A minibinder against a minor tail protein

The starting design is a 90-residue minibinder, largely helical with a long N-terminal loop, and modelling finds no settled way for it to sit on its target, a minor tail protein or possibly one domain of it. All structures and binding effects here are computational predictions, with no experimental measurements behind them.

Target: MTEYAGLYTPVNFVDPPTPSGLPEDLTPVGYITHDERGFITGSMFCQPRCVESNAMGRLYLRHDNYSASKALWYVQGGALVARPMLPYTLRENVLVGVPQGATLRIEGVEYTADGTDIELSFSHSGTFIVEVDPFPYQAFEVEVEYEAPTQS

Starting design: GNLFFNIPEDGDDFEGSALEDVASEVDESEIEFESEDDKKLFKAFKRAIKNINSPEARKALGKILRKLKDKGLLKKVMKKIAEKELELNR

The predicted pose of the binder on its target:
Amino acid sequence: MTEYAGLYTPVNFVDPPTPSGLPEDLTPVGYITHDERGFITGSMFCQPRCVESNAMGRLYLRHDNYSASKALWYVQGGALVARPMLPYTLRENVLVGVPQGATLRIEGVEYTADGTDIELSFSHSGTFIVEVDPFPYQAFEVEVEYEAPTQS
Amino acid sequence: GNLFFNIPEDGDDFEGSALEDVASEVDESEIEFESEDDKKLFKAFKRAIKNINSPEARKALGKILRKLKDKGLLKKVMKKIAEKELELNR
């Protein structure tokens, strides 16, 4: 291999792969990007030759249902799988049935469930929205009315 | 050309190449639609792409793309746009 001194060896840039003029090169495909848990991070649509470059190192699954909602679906074992509904219970201010690792969000602050019953306490009385994402179960919200202890 | 885009959900950012000039060159008569509603959906797609800098248009585009996909029209629309791009870049 001989390199030119004083001139750059790459002519500039590689053009995208030259289309052959065949219809298959123009027929787009869809794919889902996802993380290591299988949580859907995106839905993409492009020409087949561009899939890997447009994925940009993300994990992905080519699929005809590539527009599947991340609220309702996730990737497991190379397939789209429906996210099940969590059979939780709310008893006043106690949230029961939330698995370990689930994310809770209250007034913009995130918490991680430890798998035990979750007693929700607040510094003041009011109505609070608790957002719960217990992946792979579907995310949900609960509304908690809380009466803060008086007499202190 | 690399024609690509995502189909965002609420809260997702739009990802895509600039399709505005190419998509606007495709008249709806160039695509065989089965209904007037499908034609209106494609016109809405073109309007949303044209105004992509607007947050409202980006949100609308995500819904439009999903509806095109659900109706089985997305491949047809994007193939026509890809064909138009090759014509314009000759």
């Amino acid at each position: 291999m001989t390199e030119y001194a004083g001139l750059y060896t790459p002519v500039n840039f590689v053009d995208p792969p030259t289309p052959s003029g065949l219809p298959e090169d123009l027929t787009p495909v869809g794919y889902i990007t996802h993380d290591e848990r299988g949580f859907i991070t995106g839905s993409m649509f492009c020409q087949p030759r561009c899939v890997e470059s447009n994925a940009m190192g993300r994990l992905y699954l080519r699929h005809d249902n590539y527009s599947a909602s991340k609220a309702l679906w996730y990737v497991q074992g190379g397939a789209l799988v429906a996210r099940p509904m969590l059979p939780y219970t709310l008893r006043e201010n106690v949230l029961v049935g939330v698995p370990q690792g689930a994310t809770l969000r209250i007034e913009g602050v995130e918490y991680t469930a430890d798998g035990t019953d979750i007693e929700l306490s607040f510094s003041h009385s009011g109505t609070f929205i608790v957002e719960v994402d217990p992946f792979p179960y579907q995310a949900f919200e609960v509304e908690v009315e809380y009466e803060a202890p008086t007499q202190s | 050309g690399n024609l690509f885009f995502n189909i965002p959900e609420d809260g997702d950012d739009f990802e895509g190449s600039a399709l505005e000039d190419v998509a606007s060159e495709v008249d709806e008569s160039e695509i065989e639609f089965e209904s007037e509603d499908d034609k209106k959906l494609f016109k809405a797609f073109k309007r949303a792409i044209k105004n992509i800098n607007s947050p409202e248009a980006r949100k609308a585009l995500g819904k439009i793309l999903r509806k095109l996909k659900d109706k089985g029209l997305l491949k047809k629309v994007m193939k026509k746009i890809a064909e138009k791009e090759l014509e314009l870049n000759r």

Each round makes one or more swaps in the working design, the best binder so far, and is judged against it.

Round one makes K75P in the binder's fourth helix, where Lys75 has no assignable partner. The predicted affinity roughly equals that of the working design, which stays. The variant also lacks a reliable placement, so the tie says little about proline here.

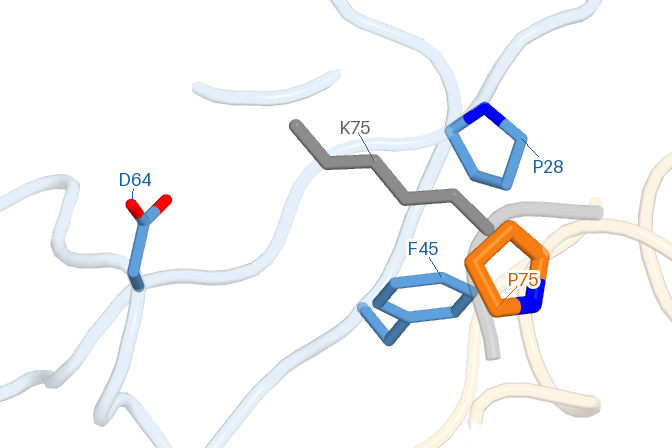
K75P near the target's Pro28, Phe45 and Asp64, with the old side chain gray, the new one orange and target residues blue. Only one of the repeated predictions is pictured each time, with dashes for its possible hydrogen bonds; some don't hold up in repeat predictions, and the text doesn't count them.

Round two pairs R66N in the third helix with L74F in the fourth, neither position having known contacts. The result is a looser predicted binder and is set aside. It has no dependable pose, so contacts cannot explain the decline.

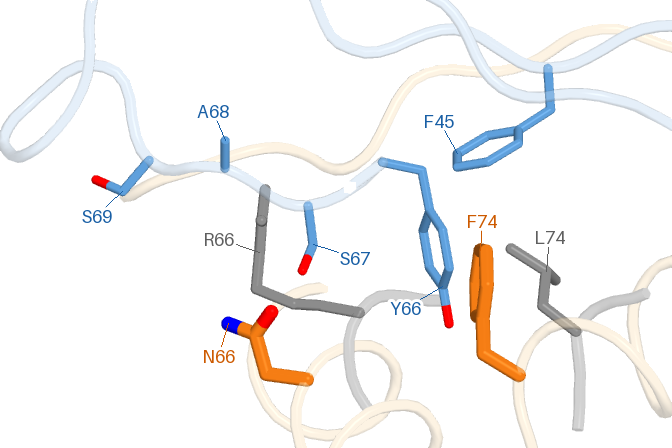
R66N and L74F with the target's Phe45, Tyr66 and Ser67.

Round three makes N2S and F5E in the binder's loop, which is still unplaced. With these in place the binder is expected to bind worse, and both are dropped. Trading an aromatic ring for a charge is drastic, but no trustworthy pose shows which swap matters.

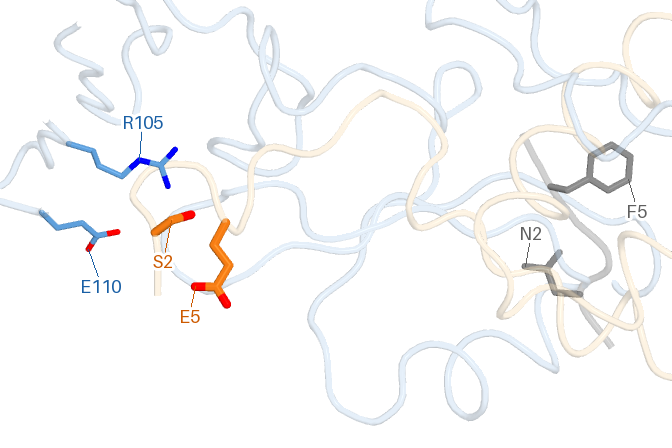
N2S and F5E with the target's Arg105 and Glu110.

Round four combines K75M and A82V in the fourth helix, where neither old residue has a defined contact. The prediction is improved binding, and both swaps enter the working design. A credible pose appears, with Met75 against the target's Pro28, Val29, Phe45 and Tyr66, and Val82 against its Leu22 and Pro28. The added nonpolar surface probably gives the helix a foothold on this hydrophobic patch.

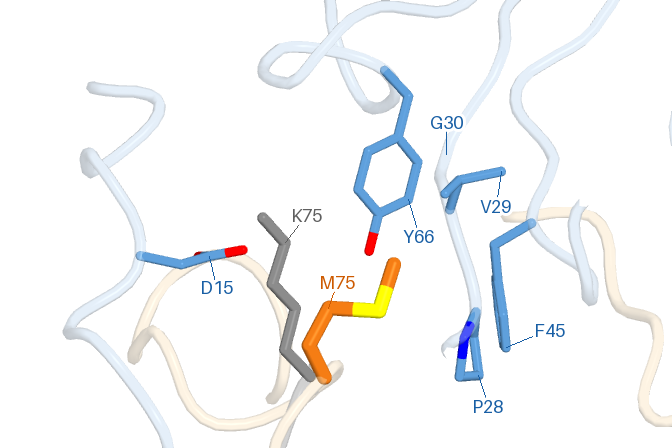
K75M with the target's Pro28, Val29, Phe45 and Tyr66.

Round five makes K69N, K76N and V82I. Lys69 forms a salt bridge with the target's Asp15 and lies along its Tyr66 and Ser67, Lys76 meets its Thr18, and Val82 its Leu22 and Pro28. Predicted affinity is about matched, and the working design stands. Asn69 gives up the salt bridge but hydrogen-bonds to the target's Tyr66 and Ser67, Asn76 finds no lasting partner, and Ile82 additionally reaches the target's Gln47. These and other small gains and losses may cancel.

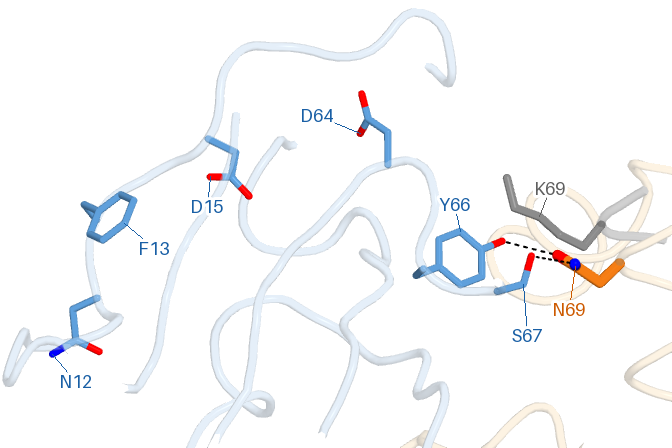
K69N with the target's Asp15, Tyr66 and Ser67.

Round six tests M75A alone, shortening the side chain that rests on the target's Pro28, Val29, Phe45 and Tyr66. The variant is expected to show weaker binding and is not kept. The pose becomes uncertain again, suggesting that at this stage the interface leans on methionine's reach, and Val82 cannot hold it without that help.

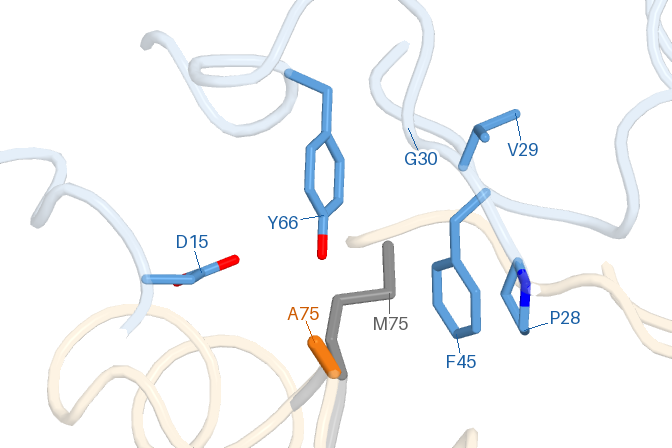
M75A with the target's Pro28, Val29, Phe45 and Tyr66.

Round seven makes M78G, removing a fourth-helix side chain that presses on the target's Phe45. The predicted affinity far exceeds that of the working design, and the swap is adopted. Gly78 only grazes the target's Pro28 and Phe45, but the binder's loop gains ground: Leu3 meets the target's Pro28 and makes a backbone hydrogen bond to its Gln47, and Ile7 trades the target's Phe45 for its Ser67. The binder's Lys69 loses its salt bridge, and Met75 leaves the target's Tyr66. Although glycine usually destabilizes a helix, removing bulk here probably lets the whole binder seat better.

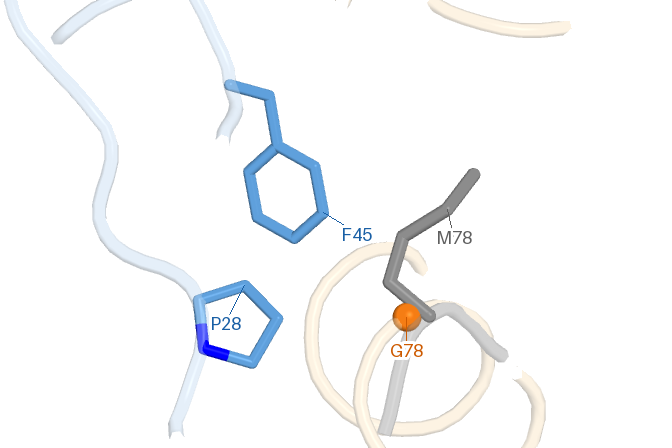
M78G with the target's Pro28 and Phe45.

Round eight brings D70E, M75P and K79S. Asp70 just brushes the target's Ser67, Met75 rests on its Pro28, and Lys79 on its Leu22 and Thr27. The result is a tighter predicted binder, and all three swaps carry forward. The longer Glu70 reaches the target's Phe13, Pro75 sits against its Asp15 and Thr18, and Ser79 makes only glancing contact. The binder's Lys69 regains the salt bridge to the target's Asp15 and hydrogen-bonds to the backbone of its Phe13. A closer fit to this target loop may explain the gain, though no swap can be credited alone. Methionine at 75 is evidently dispensable in this setting.

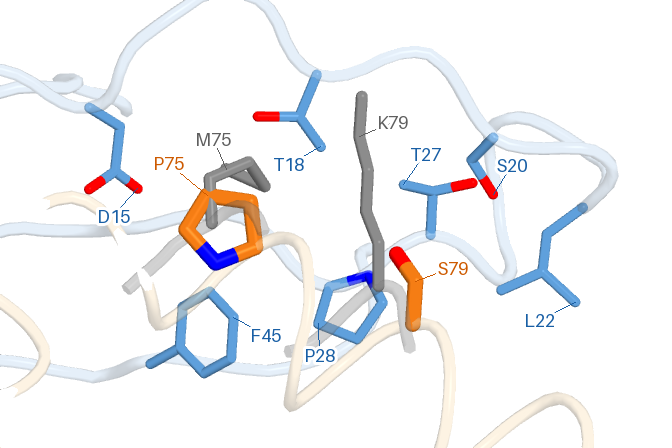
M75P and K79S with the target's Asp15, Thr18, Leu22 and Pro28.

Round nine makes N2D and S79P. Asn2 touches the target's Cys50 and hydrogen-bonds to its Asn54, while Ser79 skims the region around its Leu22 and Pro28. This binder is expected to bind far worse and is discarded. No firm pose remains. Aspartate cannot donate a side-chain hydrogen bond as asparagine can, and another proline may distort the fourth helix; either could be responsible.

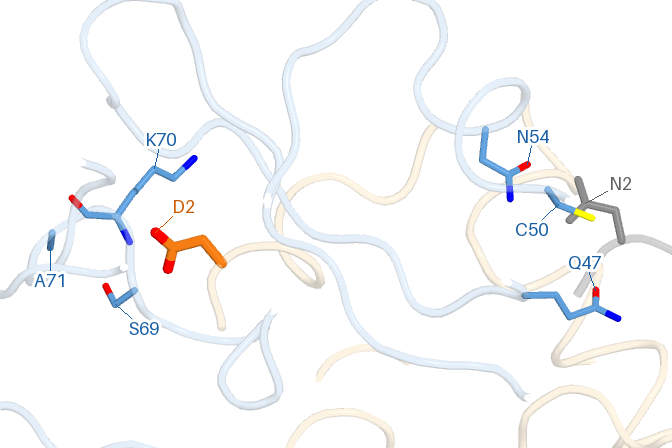
N2D with the target's Gln47, Cys50 and Asn54.

Round ten makes I7R, E15I and E70Q. Ile7 has a backbone hydrogen bond to the target's Ser43 and nestles against its Tyr66 and Ser67, Glu15 forms a salt bridge with its Arg58, and Glu70 touches its Phe13. The prediction is much poorer binding, so none is kept. The binder no longer docks convincingly, perhaps because a charge replaces a nonpolar contact just as a salt bridge is removed.

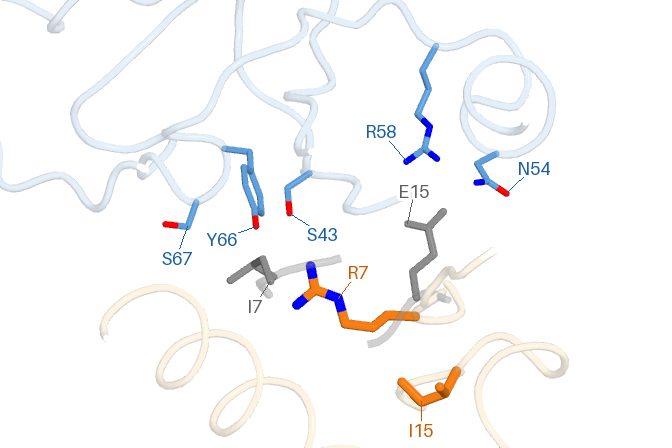
I7R and E15I with the target's Ser43, Arg58, Tyr66 and Ser67.

Round eleven makes D12E, K69Y and E70V. Asp12 pairs with the target's Lys70; the binder's Lys69 bridges to the target's Asp15 and hydrogen-bonds to the backbone of its Phe13 and Asp64; Glu70 lies against that same Phe13. Predicted affinity decreases, and the working design is retained. Glu12 preserves its salt bridge, but Tyr69 exchanges lysine's polar links for a hydrogen bond to the target's Asn65, and Val70 has no persistent contact. The binder's Pro75 also leaves the target's Asp15 and Thr18, so a looser hold on that loop is the likely cost.

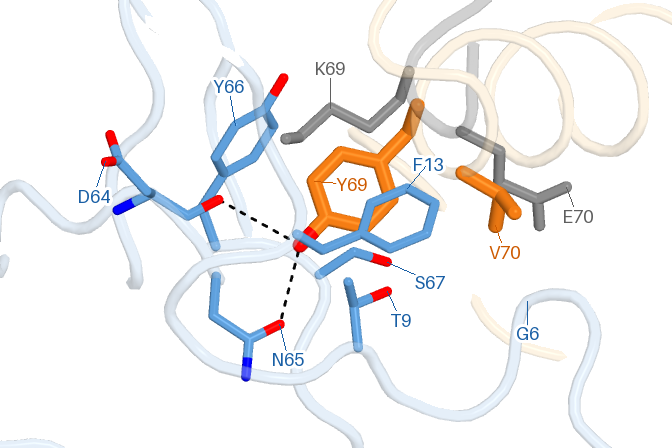
K69Y and E70V with the target's Phe13, Asp64, Asn65 and Tyr66.

Round twelve makes N2Q and F5H. Asn2 engages the target's Cys50 and Asn54, and Phe5 pairs backbone to backbone with its Phe45. The variant is expected to show much weaker binding and is dropped. Its placement is unreliable. Glutamine may be too long for asparagine's site, or the more polar histidine may support the loop less well.

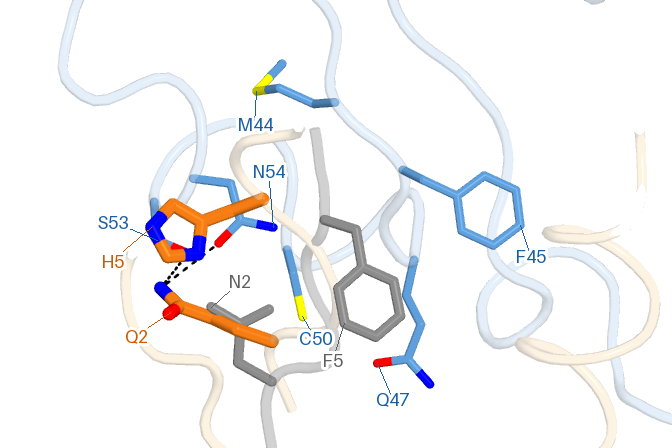
N2Q and F5H with the target's Phe45, Cys50 and Asn54.

Round thirteen makes F5L and L74A, changing the backbone partner of the target's Phe45 and a leucine that lies against its Phe45 and Tyr66. The predicted affinity trails far behind the working design's, which stays. The pose is again undefined. Alanine probably leaves a gap beside the target's aromatic rings, though the loss of the binder's own ring may also count.

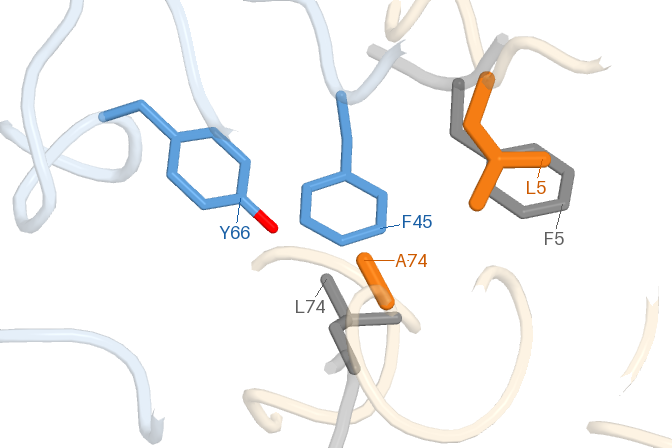
F5L and L74A with the target's Phe45 and Tyr66.

Round fourteen combines F4P with two reversions, E70D and S79K. Phe4 covers the target's Met44, Cys46 and Asn54, Glu70 touches its Phe13, and Ser79 lightly meets the loop around its Leu22. The result is a far looser predicted binder and is set aside. The pose shifts: Pro4 keeps only the target's Asn54, Asp70 scarcely reaches its Ser67, and Lys79 lands on its Leu26 and Thr27. The binder's Leu3 loses its hold on the target's Pro28 and Gln47. Proline, lacking both an aromatic ring and a backbone NH, plausibly suits this strand edge poorly, but the reversions cloud the blame.

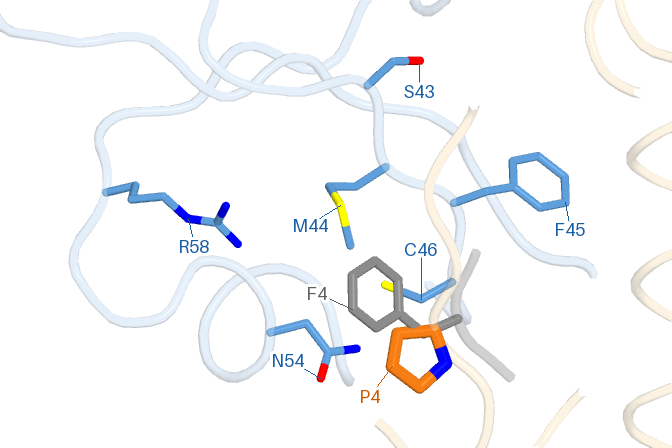
F4P with the target's Met44, Cys46 and Asn54.

Round fifteen makes N2R, E9D and E83V. Asn2 sits at the target's Cys50 and Asn54, Glu9 lies on its Ser69 and Lys70 and hydrogen-bonds to the latter's backbone, and Glu83 touches its Leu22. This binder is expected to bind far worse, and the swaps are dropped. No dependable pose survives. Arginine may crowd its site or aspartate fall short, but the effects cannot be separated.

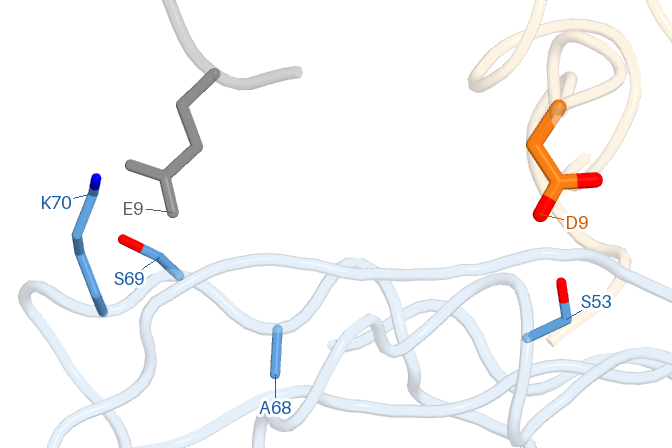
E9D with the target's Ser69 and Lys70.

Round sixteen makes E70D, S79K and V82A, all returns to starting residues. Glu70 meets the target's Phe13, Ser79 skims its Leu22 and neighbors, and Val82 fits against its Leu22, Pro28 and Gln47. The prediction is much poorer binding, and the working design is unchanged. The binder shifts, with Asp70 and Lys79 finding the same partners as in round fourteen and Ala82 only grazing the target's Leu26 and Gln47. Since both rounds share E70D and S79K, that pair may fit badly alongside Pro75, although neither round isolates it.

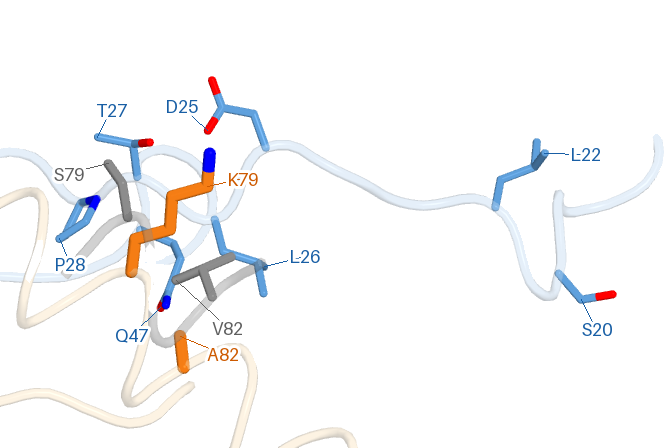
S79K and V82A with the target's Leu22, Leu26, Thr27, Pro28 and Gln47.

The best design is the one from round eight, carrying D70E, K75P, M78G, K79S and A82V. It has a confidently modelled interface and is predicted to bind far better than the start.

Final design: GNLFFNIPEDGDDFEGSALEDVASEVDESEIEFESEDDKKLFKAFKRAIKNINSPEARKALGKILRKLKEKGLLPKVGSKIVEKELELNR

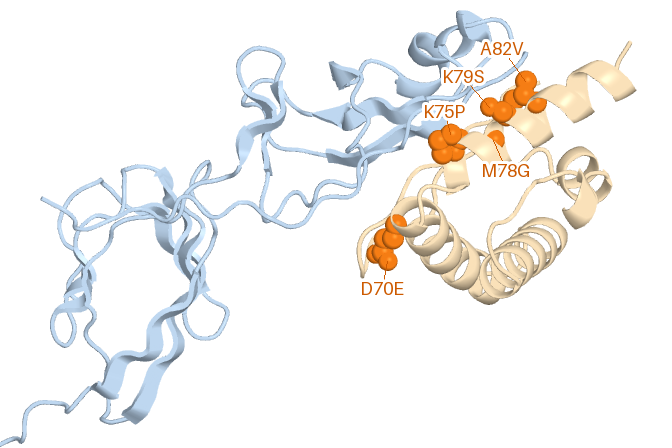
The final complex, with the target pale blue, the binder pale orange and side chains that differ from the start as orange spheres.

The predictions favor a binder that lays its N-terminal loop along the target's strand from Ser43 to Cys46, with backbone hydrogen bonds from Leu3, Phe5 and Ile7 and an aromatic Phe4 over the target's Met44 and Cys46. Around this they favor the small amide of Asn2 at the target's Asn54, acidic residues at binder positions 9, 12 and 15 facing the target's Lys70 and Arg58, Lys69 facing its Asp15, and a long Glu70 reaching its Phe13.

On the fourth helix, the predictions favor aliphatic side chains at 74, against the target's Phe45 and Tyr66, and at 82, against its Leu22 and Pro28. The clearest single lesson is to leave room at 78, where glycine far outdoes methionine; with that room, compact Pro75 and Ser79 are accommodated. Variants that alter the loop's contact residues, shrink 74 or 82 to alanine, or put proline at 79 all fare worse in modelling, though each carries several swaps, so these cautions apply most firmly to the combinations tried.